Designing an antibody Fv against ferrous iron transport protein A

The most distinctive residue of this site is a phenylalanine on a helix near the target's N-terminus, a greasy ring on a surface rich in charged side chains. The target is ferrous iron transport protein A from Eubacteriales. The structures and binding effects described here are all model predictions, and experiments might show something different.

Target sequence: MFPLTFGEAGDNLMIQQVGGSEEVKKHLGDLGFVPGASLRVISSHNGDMIIDLKGTKLAITREMASKVRTDKLNSKF

Starting antibody: VH: EVQLVESGAEVKKPGASVKVSCKASGYTKYEPENTWVRQAPGQGLEWMGWIDPDDDFYNYAQRLQGRVTMTTDTSTSTAYMELRSLRSDDTAVYYCARTPVEPDGDKTKKGDPWGQGTLVTVSS VL: DIQMTQSPSSLSASVGDRVTITCRASQSVRRGLNWYQQKPGKAPKLLISAAFILTSGVPSRFSGSGSGTDFTLTISSLQPDDFATYYCQQIFDSPYTFGQGTKLEIK

H: and L: mark the antibody's heavy and light chains, and unprefixed residues belong to the target. Numbering runs sequentially along each chain. At the start, L:Ile91 and L:Phe92 pack on that phenylalanine, Phe6, while H:Glu33 and H:Asp52 form salt bridges with Arg69 and Lys25. Each trial is compared with the baseline, the best design so far.

Trial 1 combines H:Y58T in CDR-H2 with L:S94D in CDR-L3. Neither old residue has a steady target contact. The pair is predicted to be strongly beneficial and becomes the baseline. H:Thr58 also stays off the target, but L:Asp94 hydrogen bonds to the Met1 backbone, as L:Asp93 previously did. H:Tyr30, H:Asp54 and H:Asn59 gain packing on Gly20, Lys25 and Met1 respectively, while L:Phe52 leaves Asn46. The interface seems to settle differently, though neither swap can be credited alone.

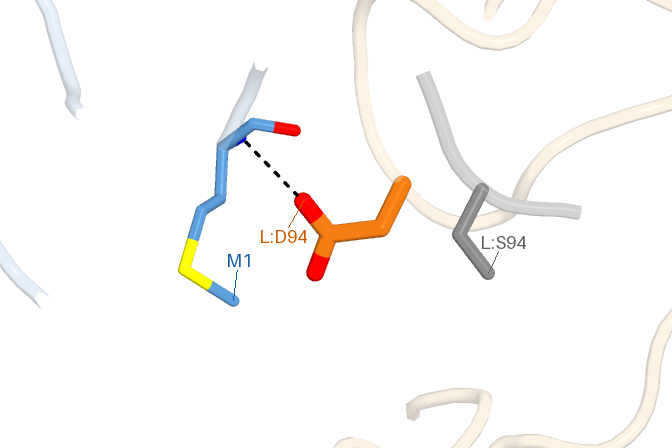
L:S94D beside Met1, with the old side chain gray, the new one orange and target residues blue. Only one of the repeated predictions is pictured each time, with dashes for its possible hydrogen bonds; some don't hold up in repeat predictions, and the text doesn't count them.

Trial 2 makes H:W50G and L:D94E. The CDR-H2 tryptophan packs on Gln17 and Arg69, and the aspartate holds the Met1 backbone. The prediction is strongly deleterious, with no reliable bound structure. Removing a broad ring probably leaves a cavity, although the longer acid may also contribute.

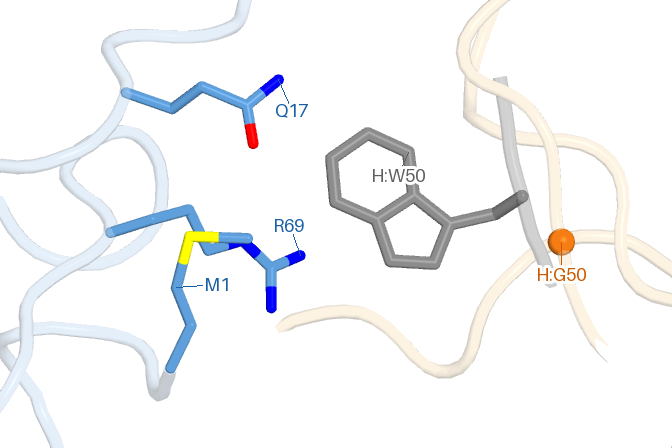
H:W50G with Met1, Gln17 and Arg69.

Trial 3 tries H:F57L and H:E102L. The CDR-H2 phenylalanine lies against Met1 and Gln17, while the CDR-H3 glutamate has no lasting partner in this baseline. Together they are predicted to be highly deleterious. The pose shifts: H:Leu102 packs on Glu63 and Ser66, H:Leu57 keeps only Gln17, and H:Asp52 loses Gln17 and Lys25. The new packing apparently cannot replace those polar links.

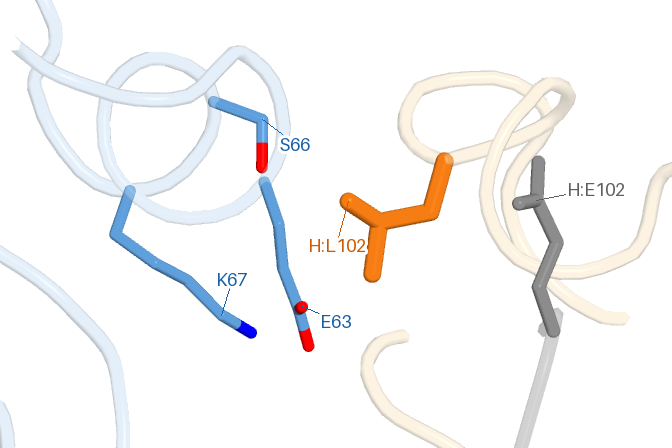
H:E102L with Glu63, Ser66 and Lys67, the old binder laid onto the new pose.

Trial 4 pairs H:E33D with L:D93N. The CDR-H1 glutamate bridges to Arg69, and the CDR-L3 aspartate sits near the like charge of Asp71. A large deleterious effect is predicted. H:Asp33 still reaches Arg69, and the uncharged L:Asn93 grazes Met1 and Phe2, so the contacts do not explain the loss.

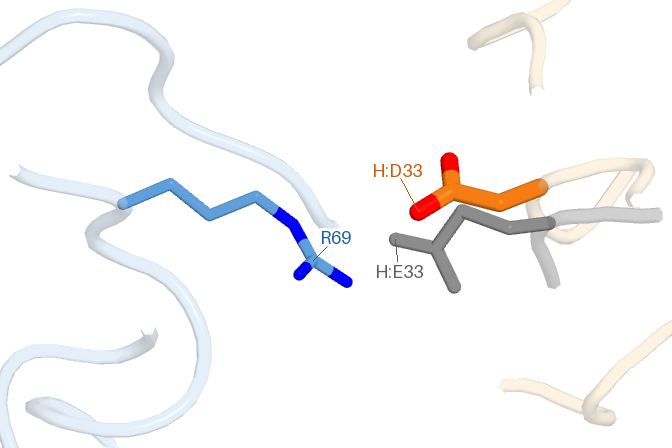
H:E33D beside Arg69.

Trial 5 is L:G32Y, at a CDR-L1 glycine that just brushes Phe6. This swap is predicted to be severely deleterious, and the variant cannot be placed confidently on the target. There is probably too little room for a ring here, or the loop may need glycine's backbone freedom.

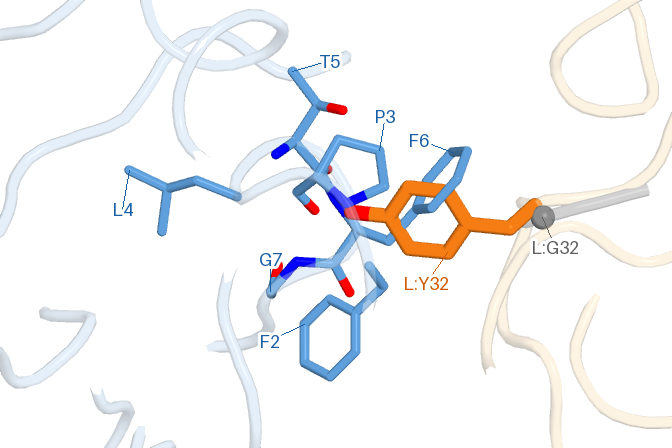
L:G32Y with the target stretch from Phe2 to Gly7, the variant laid onto the earlier design's pose.

Trial 6 replaces two aromatics, with H:F57M and L:F92I. The first packs on Met1 and Gln17, the second on Phe2 and Phe6. The combination is predicted to be very deleterious. L:Ile92 keeps both partners, but H:Met57 only skims Gln17, and the bridge from H:Asp52 to Lys25 disappears. The lost contacts cluster in CDR-H2, hinting that a flexible methionine supports this loop less well than a flat ring.

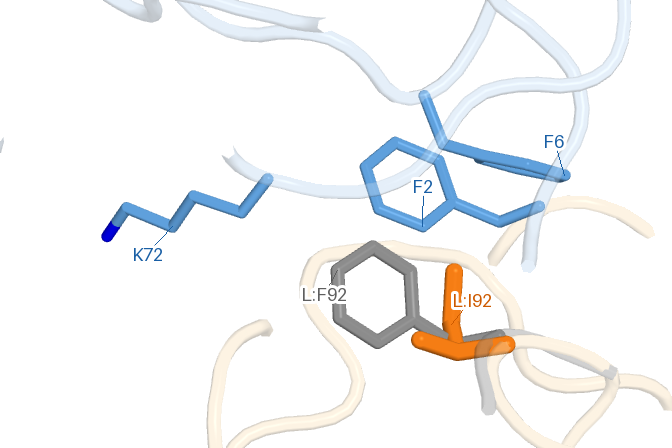
L:F92I with Phe2, Phe6 and Lys72.

Trial 7 makes L:G32S and L:Y96H. The glycine lightly touches Phe6, and the CDR-L3 tyrosine hydrogen bonds to the Met1 backbone. The predicted result is strongly deleterious. L:Ser32 remains marginal, L:His96 loses the bond, and the pose moves. H:Asp54 finds Lys67, but H:Tyr30 leaves Gly20 and Ser21. Histidine may be too short to reach Met1, or even serine may disturb CDR-L1.

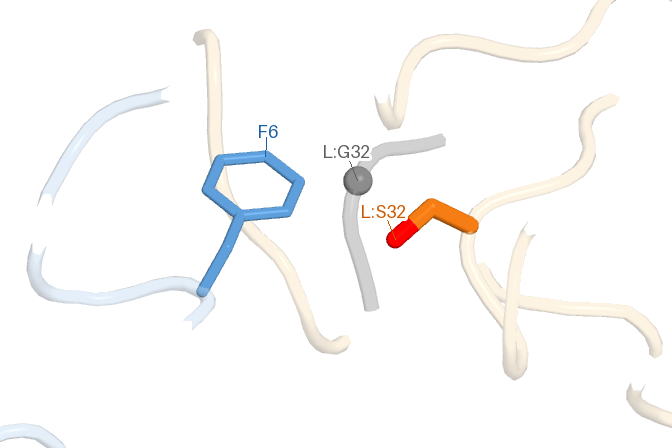
L:G32S beside Phe6.

Trial 8 changes two aspartates, through H:D55N and L:D94Y. The first, in CDR-H2, bridges to Lys25, and the second bonds to the Met1 backbone. This is predicted to be heavily deleterious. Both replacements make only glancing contacts, and H:Asp52 loses Lys25 too. L:Tyr96 gains a hydrogen bond to Arg69, but giving up the charge pairing around the lysine and the bond to Met1 likely costs more.

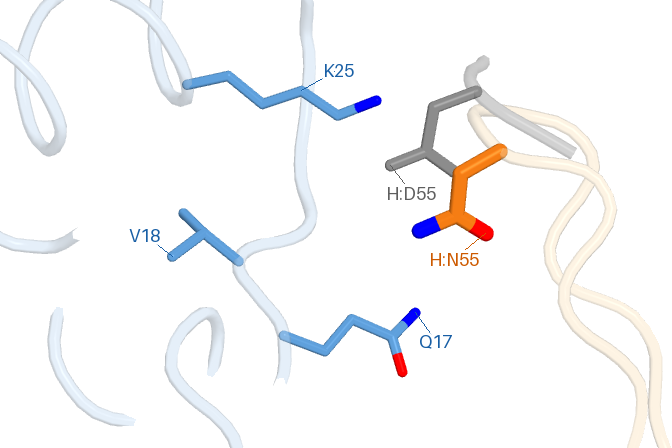
H:D55N with Gln17, Val18 and Lys25.

Trial 9 introduces H:D55F and L:I91F, replacing that same partner of Lys25 and a CDR-L3 isoleucine packed on Phe6. The predicted effect is large and deleterious, and no dependable pose emerges. Phenylalanine cannot form the salt bridge, and the other ring may crowd Phe6. Either could be responsible.

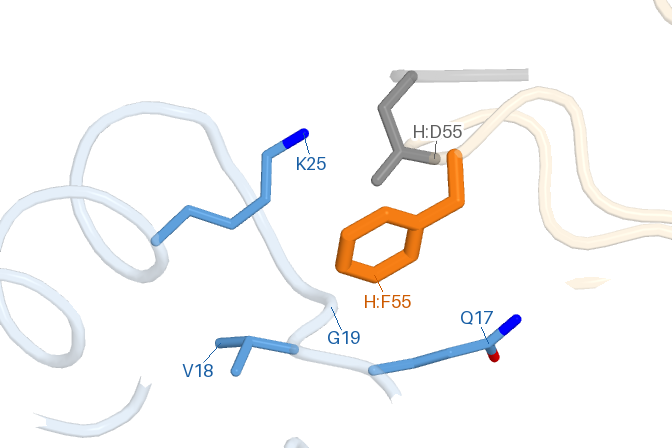
H:D55F with Gln17, Val18, Gly19 and Lys25.

Trial 10 is L:A50G, at a CDR-L2 alanine in slight contact with Phe6. It is predicted to be deleterious, clearly though not drastically. Glycine makes a similarly faint contact, so the cause is uncertain. The methyl group may fill a small gap or steady the loop.

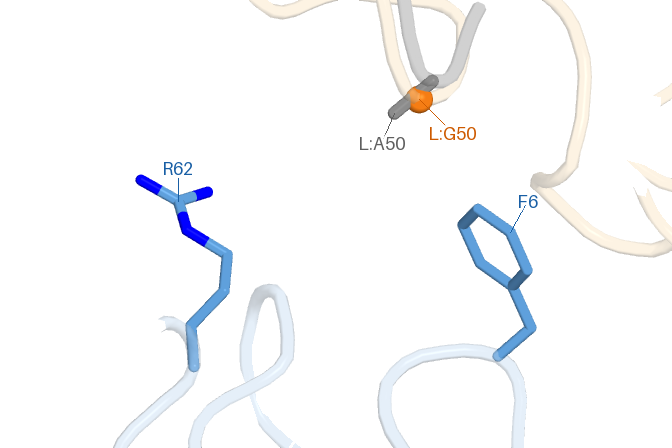
L:A50G with Phe6 and Arg62.

Trial 11 combines L:A50D and L:F92V, changing that alanine and the ring lying against Phe2 and Phe6. The prediction comes out highly deleterious. L:Asp50 now presses on Phe6, while L:Val92 keeps Phe2 and gains a backbone hydrogen bond with Met1 but loses Phe6. Trading a hydrophobic neighbor of Phe6 for a carboxylate, which prefers water, is a plausible cause.

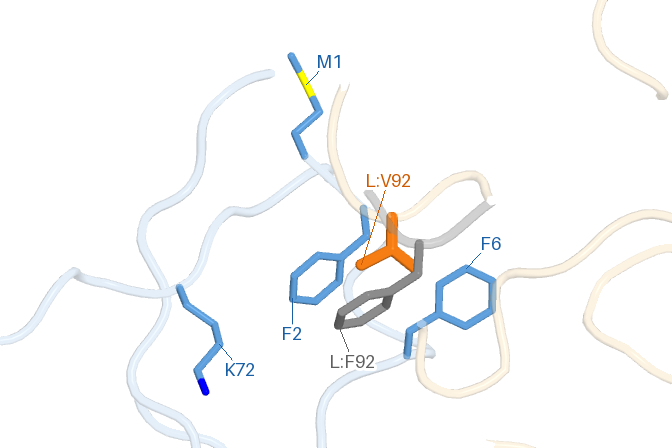
L:F92V with Met1, Phe2, Phe6 and Lys72.

Trial 12 makes H:Y30N and L:D93L. The CDR-H1 tyrosine rests on Gly20 and Ser21, and the aspartate lies near Asp71. These swaps are predicted to be sharply deleterious, leaving the binding mode unresolved. Asparagine probably cannot cover that target loop as a ring does. The aspartate may also matter, since both trials replacing it fare badly, though each includes another swap.

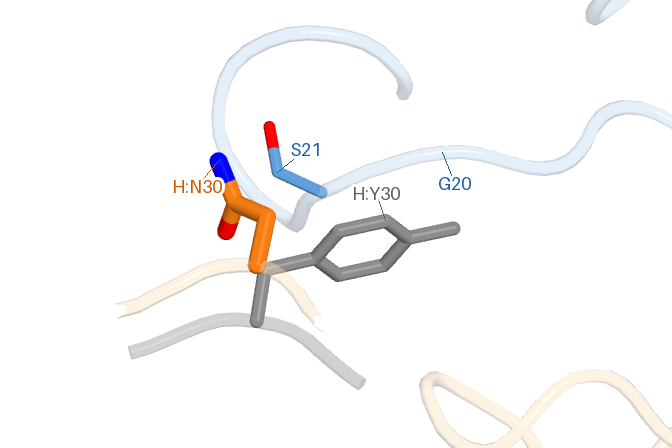
H:Y30N with Gly20 and Ser21.

Trial 13 is H:D54I, at a CDR-H2 aspartate that packs on Lys25 and forms a salt bridge with it. The swap is predicted to be clearly beneficial and joins the baseline. Isoleucine packs on Ser21, Glu22 and Lys25, while H:Asp55 gains a hydrogen bond to Gln17 and H:Glu33 adds packing on Arg69. With H:Asp52 and H:Asp55 already pairing with the lysine, another acid is probably dispensable, especially near Glu22. A nonpolar side chain can instead lie along the carbon portions of these residues.

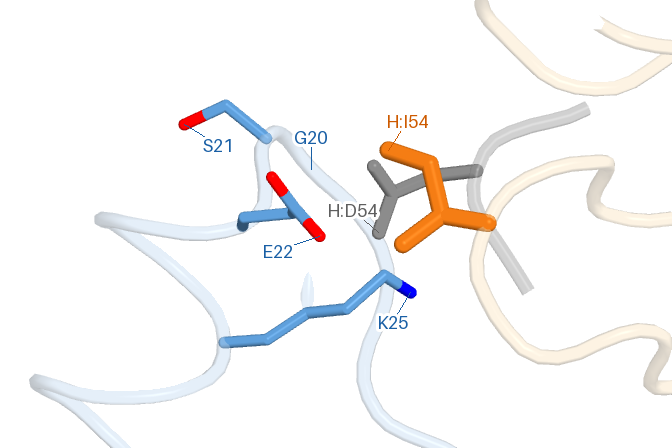
H:D54I with Gly20, Ser21, Glu22 and Lys25.

Trial 14 pairs H:F57L with L:I53L. The phenylalanine still packs on Met1 and Gln17, and the CDR-L2 isoleucine grazes Arg62. A strongly deleterious effect is predicted, without a trustworthy pose. The ring's larger role makes its loss the likelier cause, but this trial cannot separate the two.

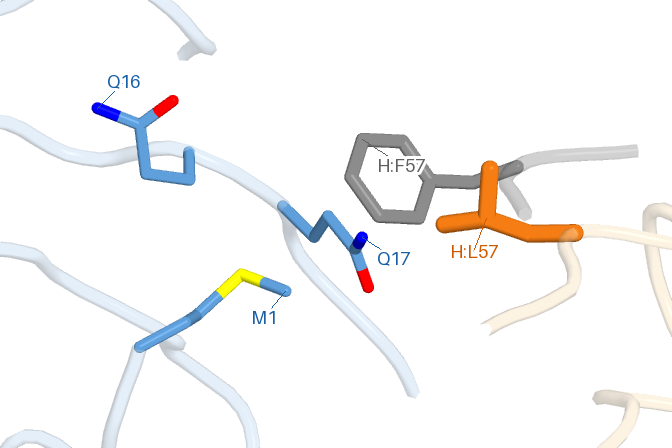
H:F57L with Met1, Gln16 and Gln17.

Trial 15 tests H:F57L alone, replacing the ring between Met1 and Gln17. It is predicted to be severely deleterious, again with no settled pose. This swap is thus enough to account for the previous result. Hydrophobicity alone seems insufficient here, and the ring's flat shape probably matters.

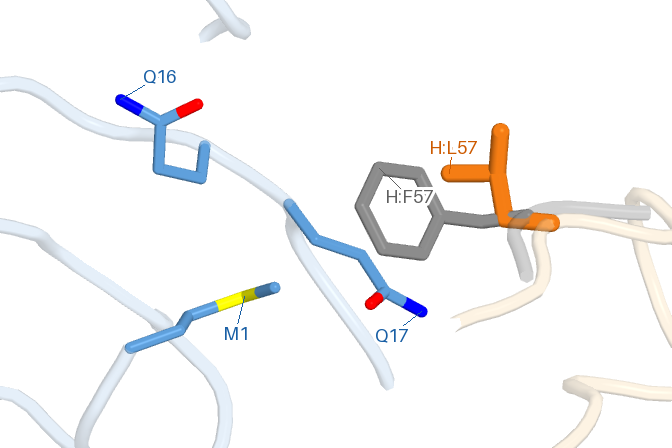
H:F57L as a single swap, with Met1, Gln16 and Gln17.

Trial 16 is H:D52I, at the CDR-H2 aspartate that hydrogen bonds to Gln17 and bridges to Lys25. This change is predicted to be very deleterious. Isoleucine packs on Gln17 and Arg69 but can make neither polar bond. H:Tyr30, H:Glu33 and H:Trp50 each lose some packing, and new CDR-H3 contacts with Pro3 and Ser66 do not compensate. Unlike H:Asp54, this acid appears to organize its surroundings.

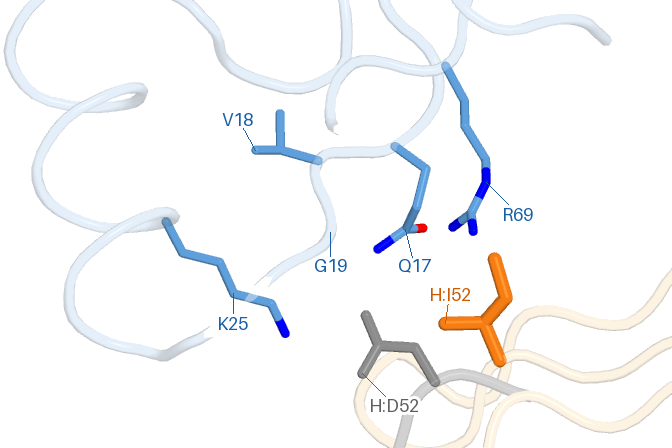
H:D52I with Gln17, Val18, Gly19, Lys25 and Arg69.

Trial 17 makes H:D52E at the same link between Gln17 and Lys25. The prediction is plainly deleterious, though milder than for isoleucine. Glutamate keeps the salt bridge but loses the Gln17 hydrogen bond, and H:Glu33 stops packing on Arg69. Both charge and length seem to count.

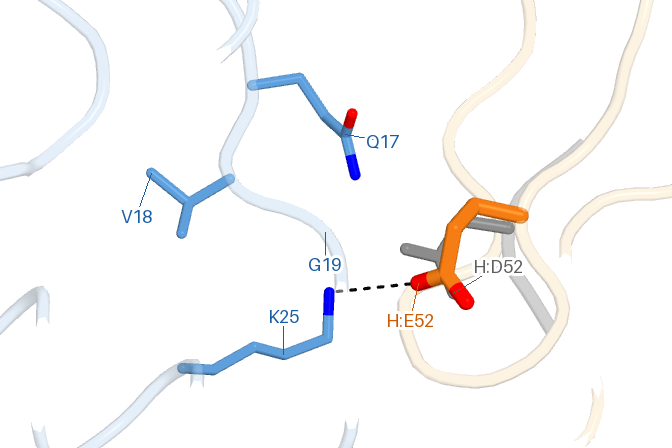
H:D52E with Gln17, Val18, Gly19 and Lys25.

The best design carries H:Y58T, L:S94D and H:D54I. It has a confidently modelled interface and is predicted to be far better than the start.

Final antibody: VH: EVQLVESGAEVKKPGASVKVSCKASGYTKYEPENTWVRQAPGQGLEWMGWIDPIDDFTNYAQRLQGRVTMTTDTSTSTAYMELRSLRSDDTAVYYCARTPVEPDGDKTKKGDPWGQGTLVTVSS VL: DIQMTQSPSSLSASVGDRVTITCRASQSVRRGLNWYQQKPGKAPKLLISAAFILTSGVPSRFSGSGSGTDFTLTISSLQPDDFATYYCQQIFDDPYTFGQGTKLEIK

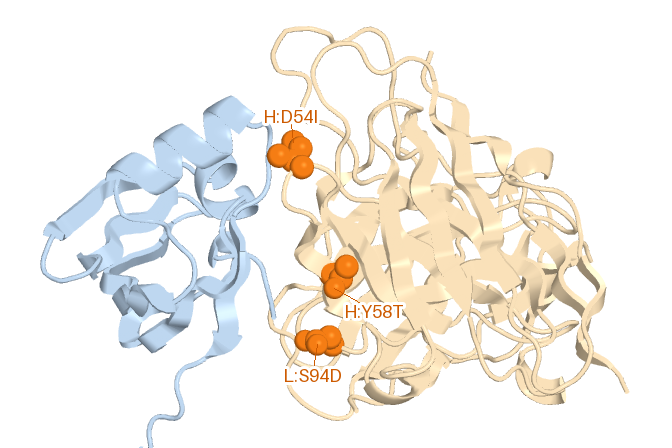
The final complex, with the target pale blue, the binder pale orange and side chains that differ from the start as orange spheres.

For this target, the predictions favor a heavy chain with a short acid at H:52 linking Gln17 and Lys25, and a hydrophobe at H:54 against Ser21, Glu22 and Lys25. They also favor a flat ring at H:57 on Met1 and Gln17. Paired swaps support, less directly, keeping H:Asp55 on Lys25, H:Trp50 and H:Glu33 on Arg69, and H:Tyr30 on Gly20 and Ser21.

On the light chain, the favored arrangement surrounds Phe6 with hydrophobic L:Ile91 and L:Phe92, a small L:Ala50, and L:Gly32. L:Asp94 and L:Tyr96 hydrogen bond to the Met1 backbone, and L:Arg30, never varied, pairs with Glu8 and Asp11. The predictions argue against bulk at L:32, charge against Phe6, and trading the contacting rings for smaller or more flexible side chains. Even conservative swaps can be costly where one residue reaches two partners.